Target, dihydrofolate reductase: MSEADPKIVLVAAHARNMVIGRDGDMPWRLPTDLKHFKAVTLGTPVIMGRKTFLSIGRPLPGRANIIVSRSGFAADGVETVASLKAAIELARHHARQSGAAQVSVLGGGEIYAQAIDLADELVLTEVDADIEGDTVFPAIDSSLWQKVSHSDPVKSEKDSHSVRFAVWRRRDR

Starting nanobody, numbered sequentially along the chain: QLQLVESGGGLVQAGGSMRLSCAASRNIEWVPMGWHRQAPGKQRELVAKIDIGSINYADSVKGRFTISRDNTKNTVYLQMNSLKVEDTAVYYCAAEGQYNEELYWGQGTQVTVSS

All structures here are computed, and every effect on binding is a prediction rather than a measurement.

## Step 1: W30 and G97

W30->T in CDR1 and G97->R in CDR3 together reduce predicted binding. In the starting design, W30 lies against target W28, R29, S160 and H161, and the G97 backbone hydrogen-bonds to target R29. The variant cannot be placed reliably. Threonine is probably too small to replace the indole ring, but either change could be responsible. Neither is kept.

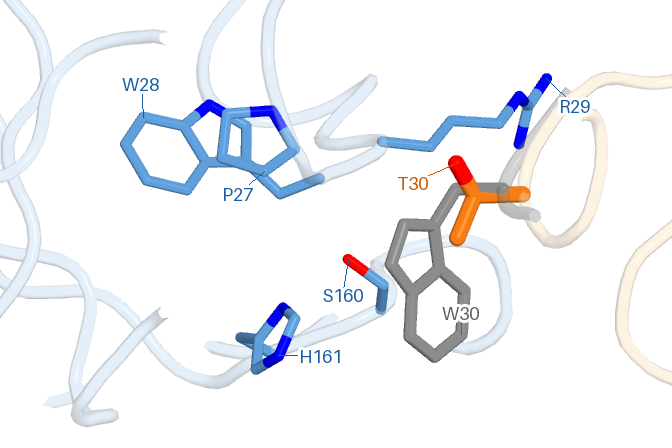
W30->T near target P27, W28, R29, S160 and H161, with the old side chain gray, the new one orange and target residues blue. Dashes in these pictures mark polar contacts in a single prediction; a bond that most other predictions lack is treated as absent in the text.

## Step 2: D51

D51->E in CDR2 is predicted to improve binding. The salt bridge with target K158 persists, and glutamate also packs against that lysine, probably because its extra methylene adds reach. Binder E102 loses its salt bridge with target R58, an apparently affordable loss. E51 enters the working design.

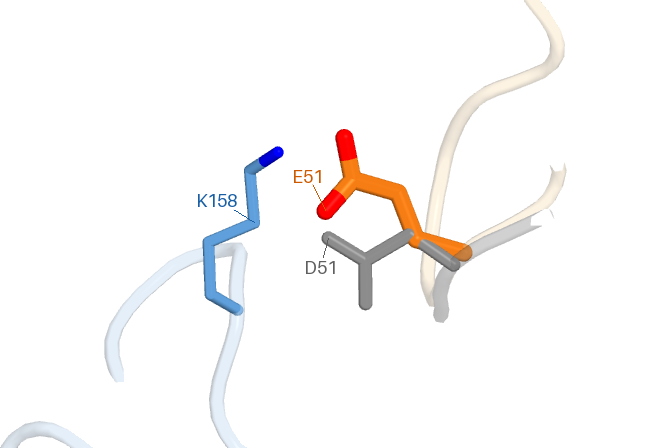
D51->E beside target K158.

## Step 3: N100

With N100->D in CDR3, predicted binding is reduced. Asparagine rests against target R58, whereas aspartate only grazes target L34, K38 and R58, forming no salt bridge with either basic residue. Binder E102 packs against R58 and regains its salt bridge, but this does not seem to compensate. N100 stays.

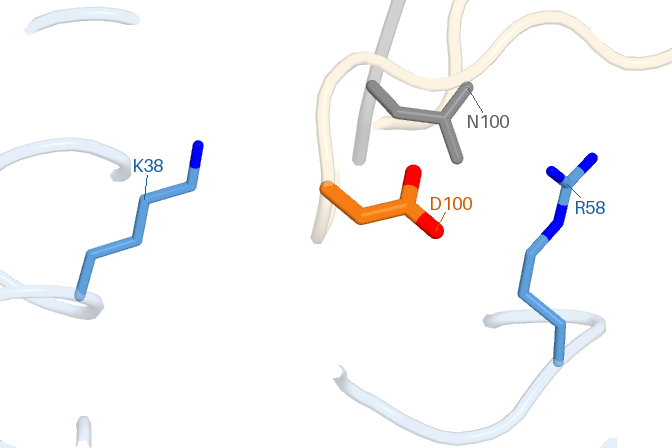
N100->D with target K38 and R58.

## Step 4: Y99

Y99->N in CDR3 is predicted to destabilize the complex severely. In the working design, tyrosine contacts target M26, S55 and I56; with asparagine, no dependable binding arrangement emerges. A small polar amide is likely a poor partner for methionine and isoleucine. The change is dropped.

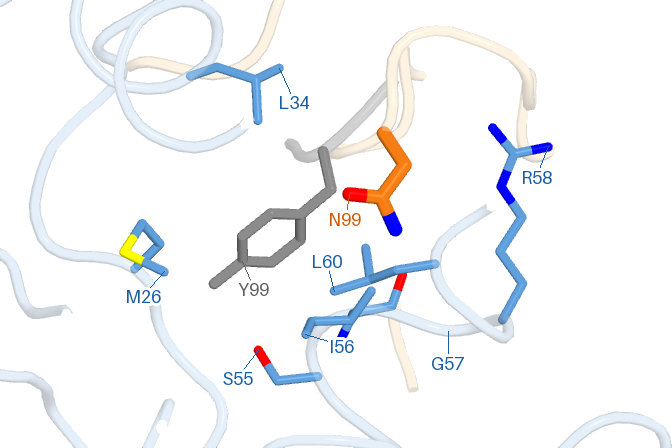
Y99->N, overlaid on the earlier design's pose, with target M26, L34, S55, I56, G57, R58 and L60.

## Step 5: E96 and G97

The CDR3 variant carrying E96->Q and G97->D is expected to be a weaker binder. Both positions keep their backbone hydrogen bonds to target R29, but the E96 salt bridge with that arginine becomes a hydrogen bond from neutral glutamine. D97 supplies no replacement bridge. Losing the charge pair is a plausible cause, though the aspartate may carry its own cost. Both changes are discarded.

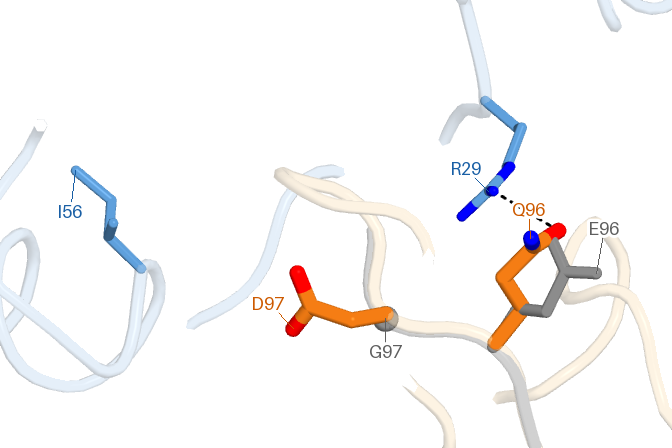
E96->Q and G97->D with target R29 and I56.

## Step 6: G97

G97->R alone leaves predicted binding essentially unchanged. The backbone bond to target R29 remains, and arginine adds a hydrogen bond to the backbone of target L54. The cost of ordering a flexible side chain may offset that gain. This points toward W30->T as the problem in step 1, although the background differs. The working design keeps G97.

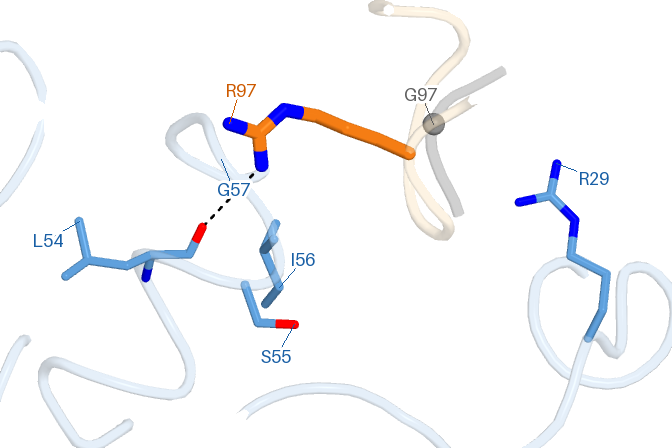
G97->R with target R29, L54, S55, I56 and G57.

## Step 7: Y99 and E101

Together, Y99->L and E101->P in CDR3 are predicted to stabilize the complex. Leucine keeps the contact with target I56 and exchanges M26 and S55 for the target's helical residues L34 and F37, a nonpolar surface that should suit its branched side chain. Position 101 has no persistent target contact before or after, though proline may stiffen the loop. Their contributions cannot be separated, and both are carried forward.

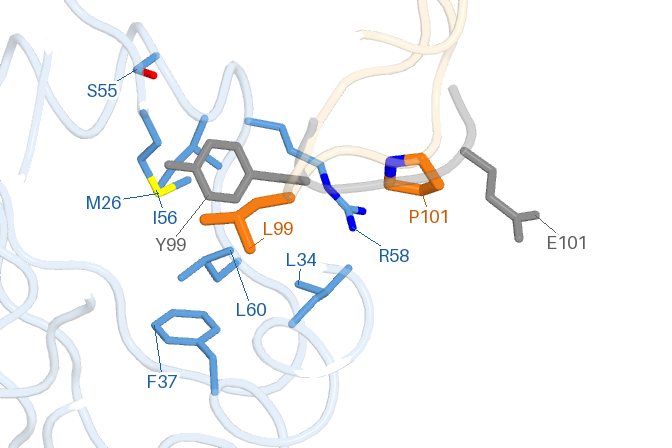
Y99->L and E101->P with target M26, L34, F37, S55, I56, R58 and L60.

## Step 8: G97

G97->R, now alongside L99 and P101, improves predicted binding. Its own contact is still the backbone bond to target R29, so the differences lie with its neighbors. The binder's L99 backbone gains a hydrogen bond to target R58, and N100 gains one to the backbone of target I56, while E96 loses its backbone bond to R29.

Replacing flexible glycine may favor a better-fitting loop shape. Given the neutral result in step 6, that benefit appears to depend on the surrounding CDR3 sequence. R97 joins the working design.

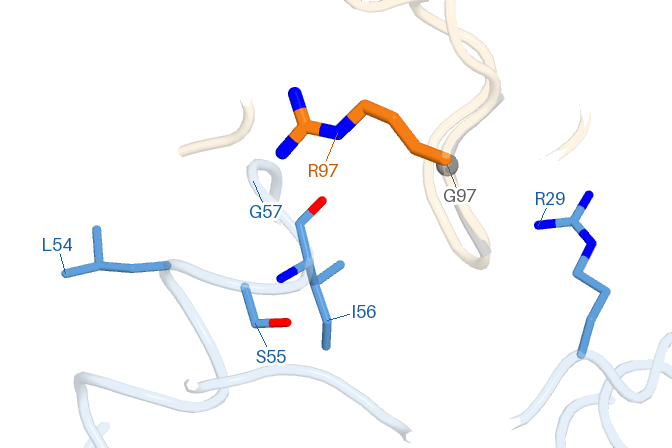
G97->R near target R29, L54, S55, I56 and G57.

## Step 9: W30 and R97

Combining W30->Y with the reversal R97->G greatly reduces predicted binding. Tyrosine touches the same target residues as tryptophan, plus P27. Elsewhere in the binder, R26 trades its salt bridge with target D25 for a hydrogen bond to the target G24 backbone, Q98 leaves target M26, and N100 loses its bond to target I56. E96 recovers its backbone bond to target R29.

Undoing step 8 probably explains part of the drop, and the smaller ring may add to it. Neither change is kept.

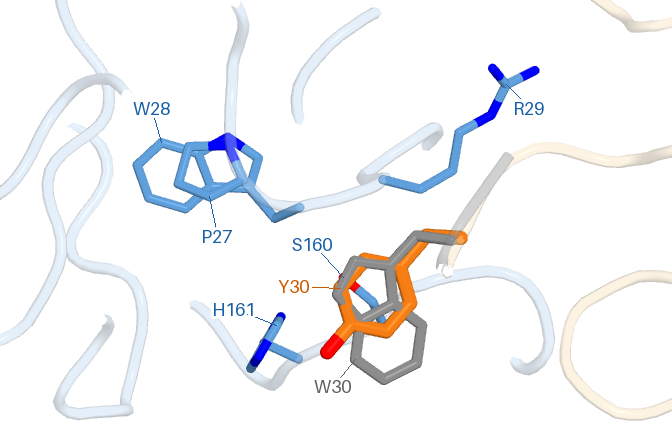
W30->Y with target P27, W28, R29, S160 and H161.

## Step 10: N100 and Y104

N100->Y and Y104->F in CDR3 are predicted to impair binding sharply. Y100 leans on target I56 but gives up asparagine's hydrogen bond to that backbone and its contact with target R58. Binder L99 loses its contact with target F37 and its bond to R58, and P101 loses the R58 contact it makes in the working design.

Position 104 makes no lasting target contact in either form, so a bulky Y100 displacing the loop is the likelier explanation, though it is not isolated. The working design stands.

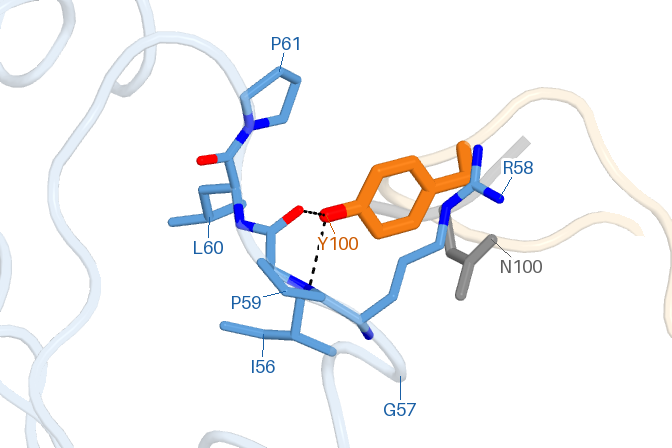
N100->Y beside target residues I56 through P61.

## Step 11: G53

G53->K in CDR2 is predicted to destabilize the complex. Like glycine, lysine only brushes target E157. Meanwhile, binder E51 loses its salt bridge and packing with target K158, and binder I52 also loses touch with K158. The added positive charge may repel that lysine, or the loop may need glycine's flexibility. G53 is retained.

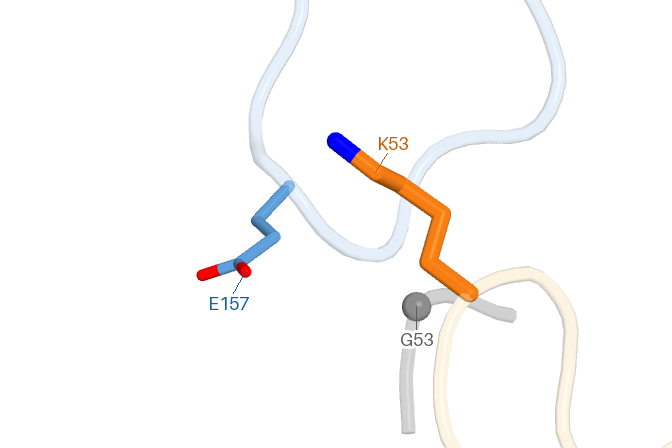
G53->K near target E157.

## Step 12: W30

The W30->I variant is expected to be a weaker binder. Isoleucine still meets target W28 and R29 but no longer reaches S160 or H161, and binder I52 loses contact with R29. The broad indole seems to span these target loops in a way the smaller side chain cannot. W30 stays.

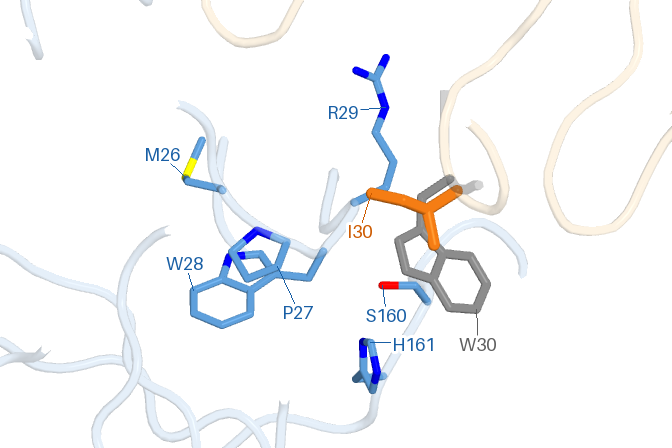
W30->I with target M26, P27, W28, R29, S160 and H161.

## Step 13: I52

After I52->V in CDR2, predicted binding is about the same. Valine, shorter by a carbon, keeps target K158 and S160 but loses R29, suggesting that this particular contact contributes little. The working design retains I52.

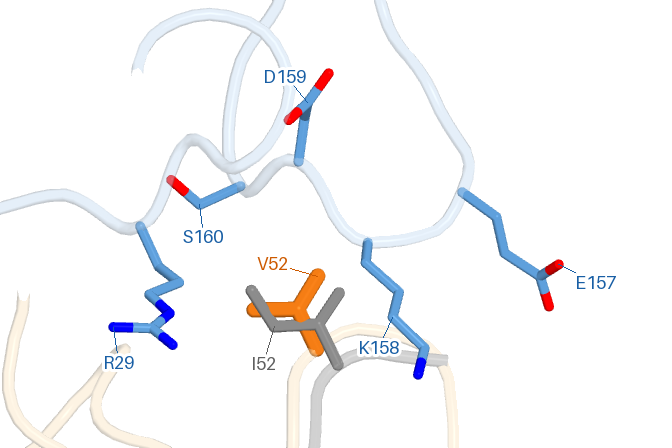
I52->V with target R29, E157, K158, D159 and S160.

## Step 14: E51 and L99

E51->D together with L99->E is predicted to destabilize the complex heavily. In the working design, E51 pairs with target K158, and L99 nestles among target L34, F37, I56 and L60. The variant has no trustworthy pose from which to read contacts. Burying a carboxylate in that hydrophobic patch would likely be costly, on top of reversing step 2. Both changes are dropped.

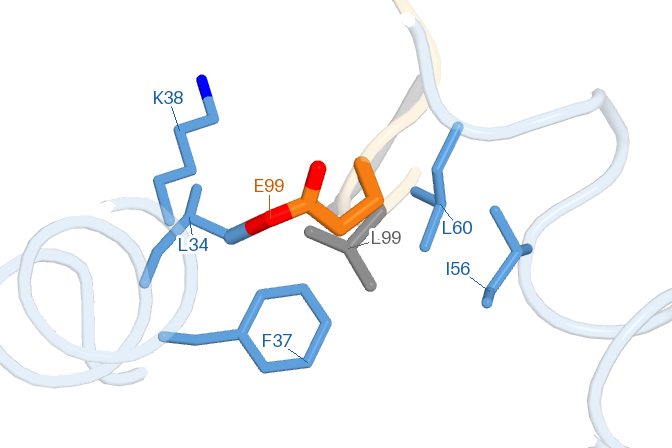
L99->E with target L34, F37, K38, I56 and L60.

## Step 15: W30 and E51

Pairing W30->I with E51->D is expected to give a much weaker binder. I30 contacts target P27, W28 and R29 but again misses S160 and H161. D51 keeps the salt bridge with target K158 without packing against it. Binder I52 also loses K158, while R97 loses its backbone bond and Q98 its packing with target R29. Steps 2 and 12 suggest that both changes contribute, each loosening the hold on the same target loop. Neither is adopted.

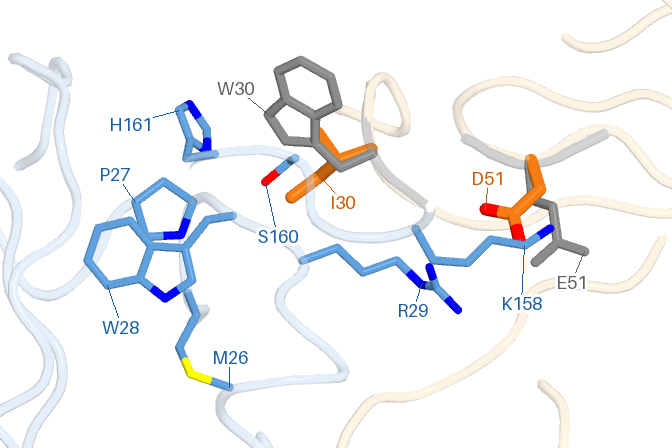
W30->I and E51->D with target M26, P27, W28, R29, K158, S160 and H161.

## Final design

The best design is the one from step 8, carrying D51->E, G97->R, Y99->L and E101->P. Its predicted binding is greatly improved over the start, and its interface is modeled with confidence.

Final sequence: QLQLVESGGGLVQAGGSMRLSCAASRNIEWVPMGWHRQAPGKQRELVAKIEIGSINYADSVKGRFTISRDNTKNTVYLQMNSLKVEDTAVYYCAAERQLNPELYWGQGTQVTVSS

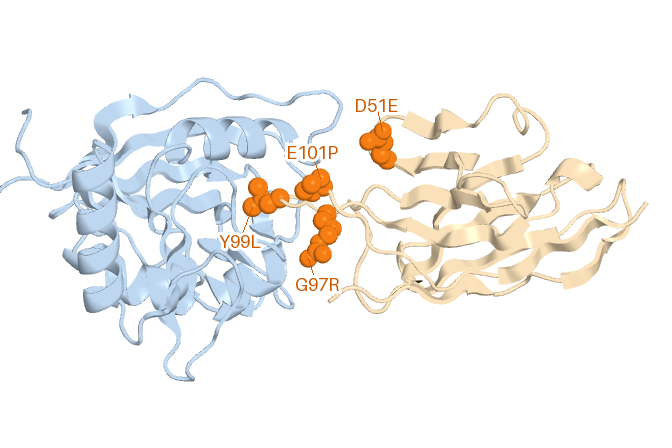
The final complex, with the target pale blue, the binder pale orange and side chains that differ from the start as orange spheres.

## What the predictions favor

In CDR1, the predictions favor tryptophan at position 30, spanning target W28, R29, S160 and H161. In CDR2, they favor glutamate at 51, long enough to both pair with and pack against target K158, with isoleucine or valine at 52.

In CDR3, they favor a hydrophobic side chain at 99: leucine, tested together with P101, fits against target L34, F37, I56 and L60. Acidic E96 pairs with target R29, and neutral N100 hydrogen-bonds to the target I56 backbone. R97 helps only with L99 and P101 present, apparently through loop shape.

The predictions argue against smaller side chains at 30 or 51, lysine at 53, polar or charged replacements such as asparagine or glutamate at 99, and aspartate at 100. Neutralizing E96 and placing tyrosine at 100 also look unfavorable, although these, like glutamate at 99, are seen only in paired changes.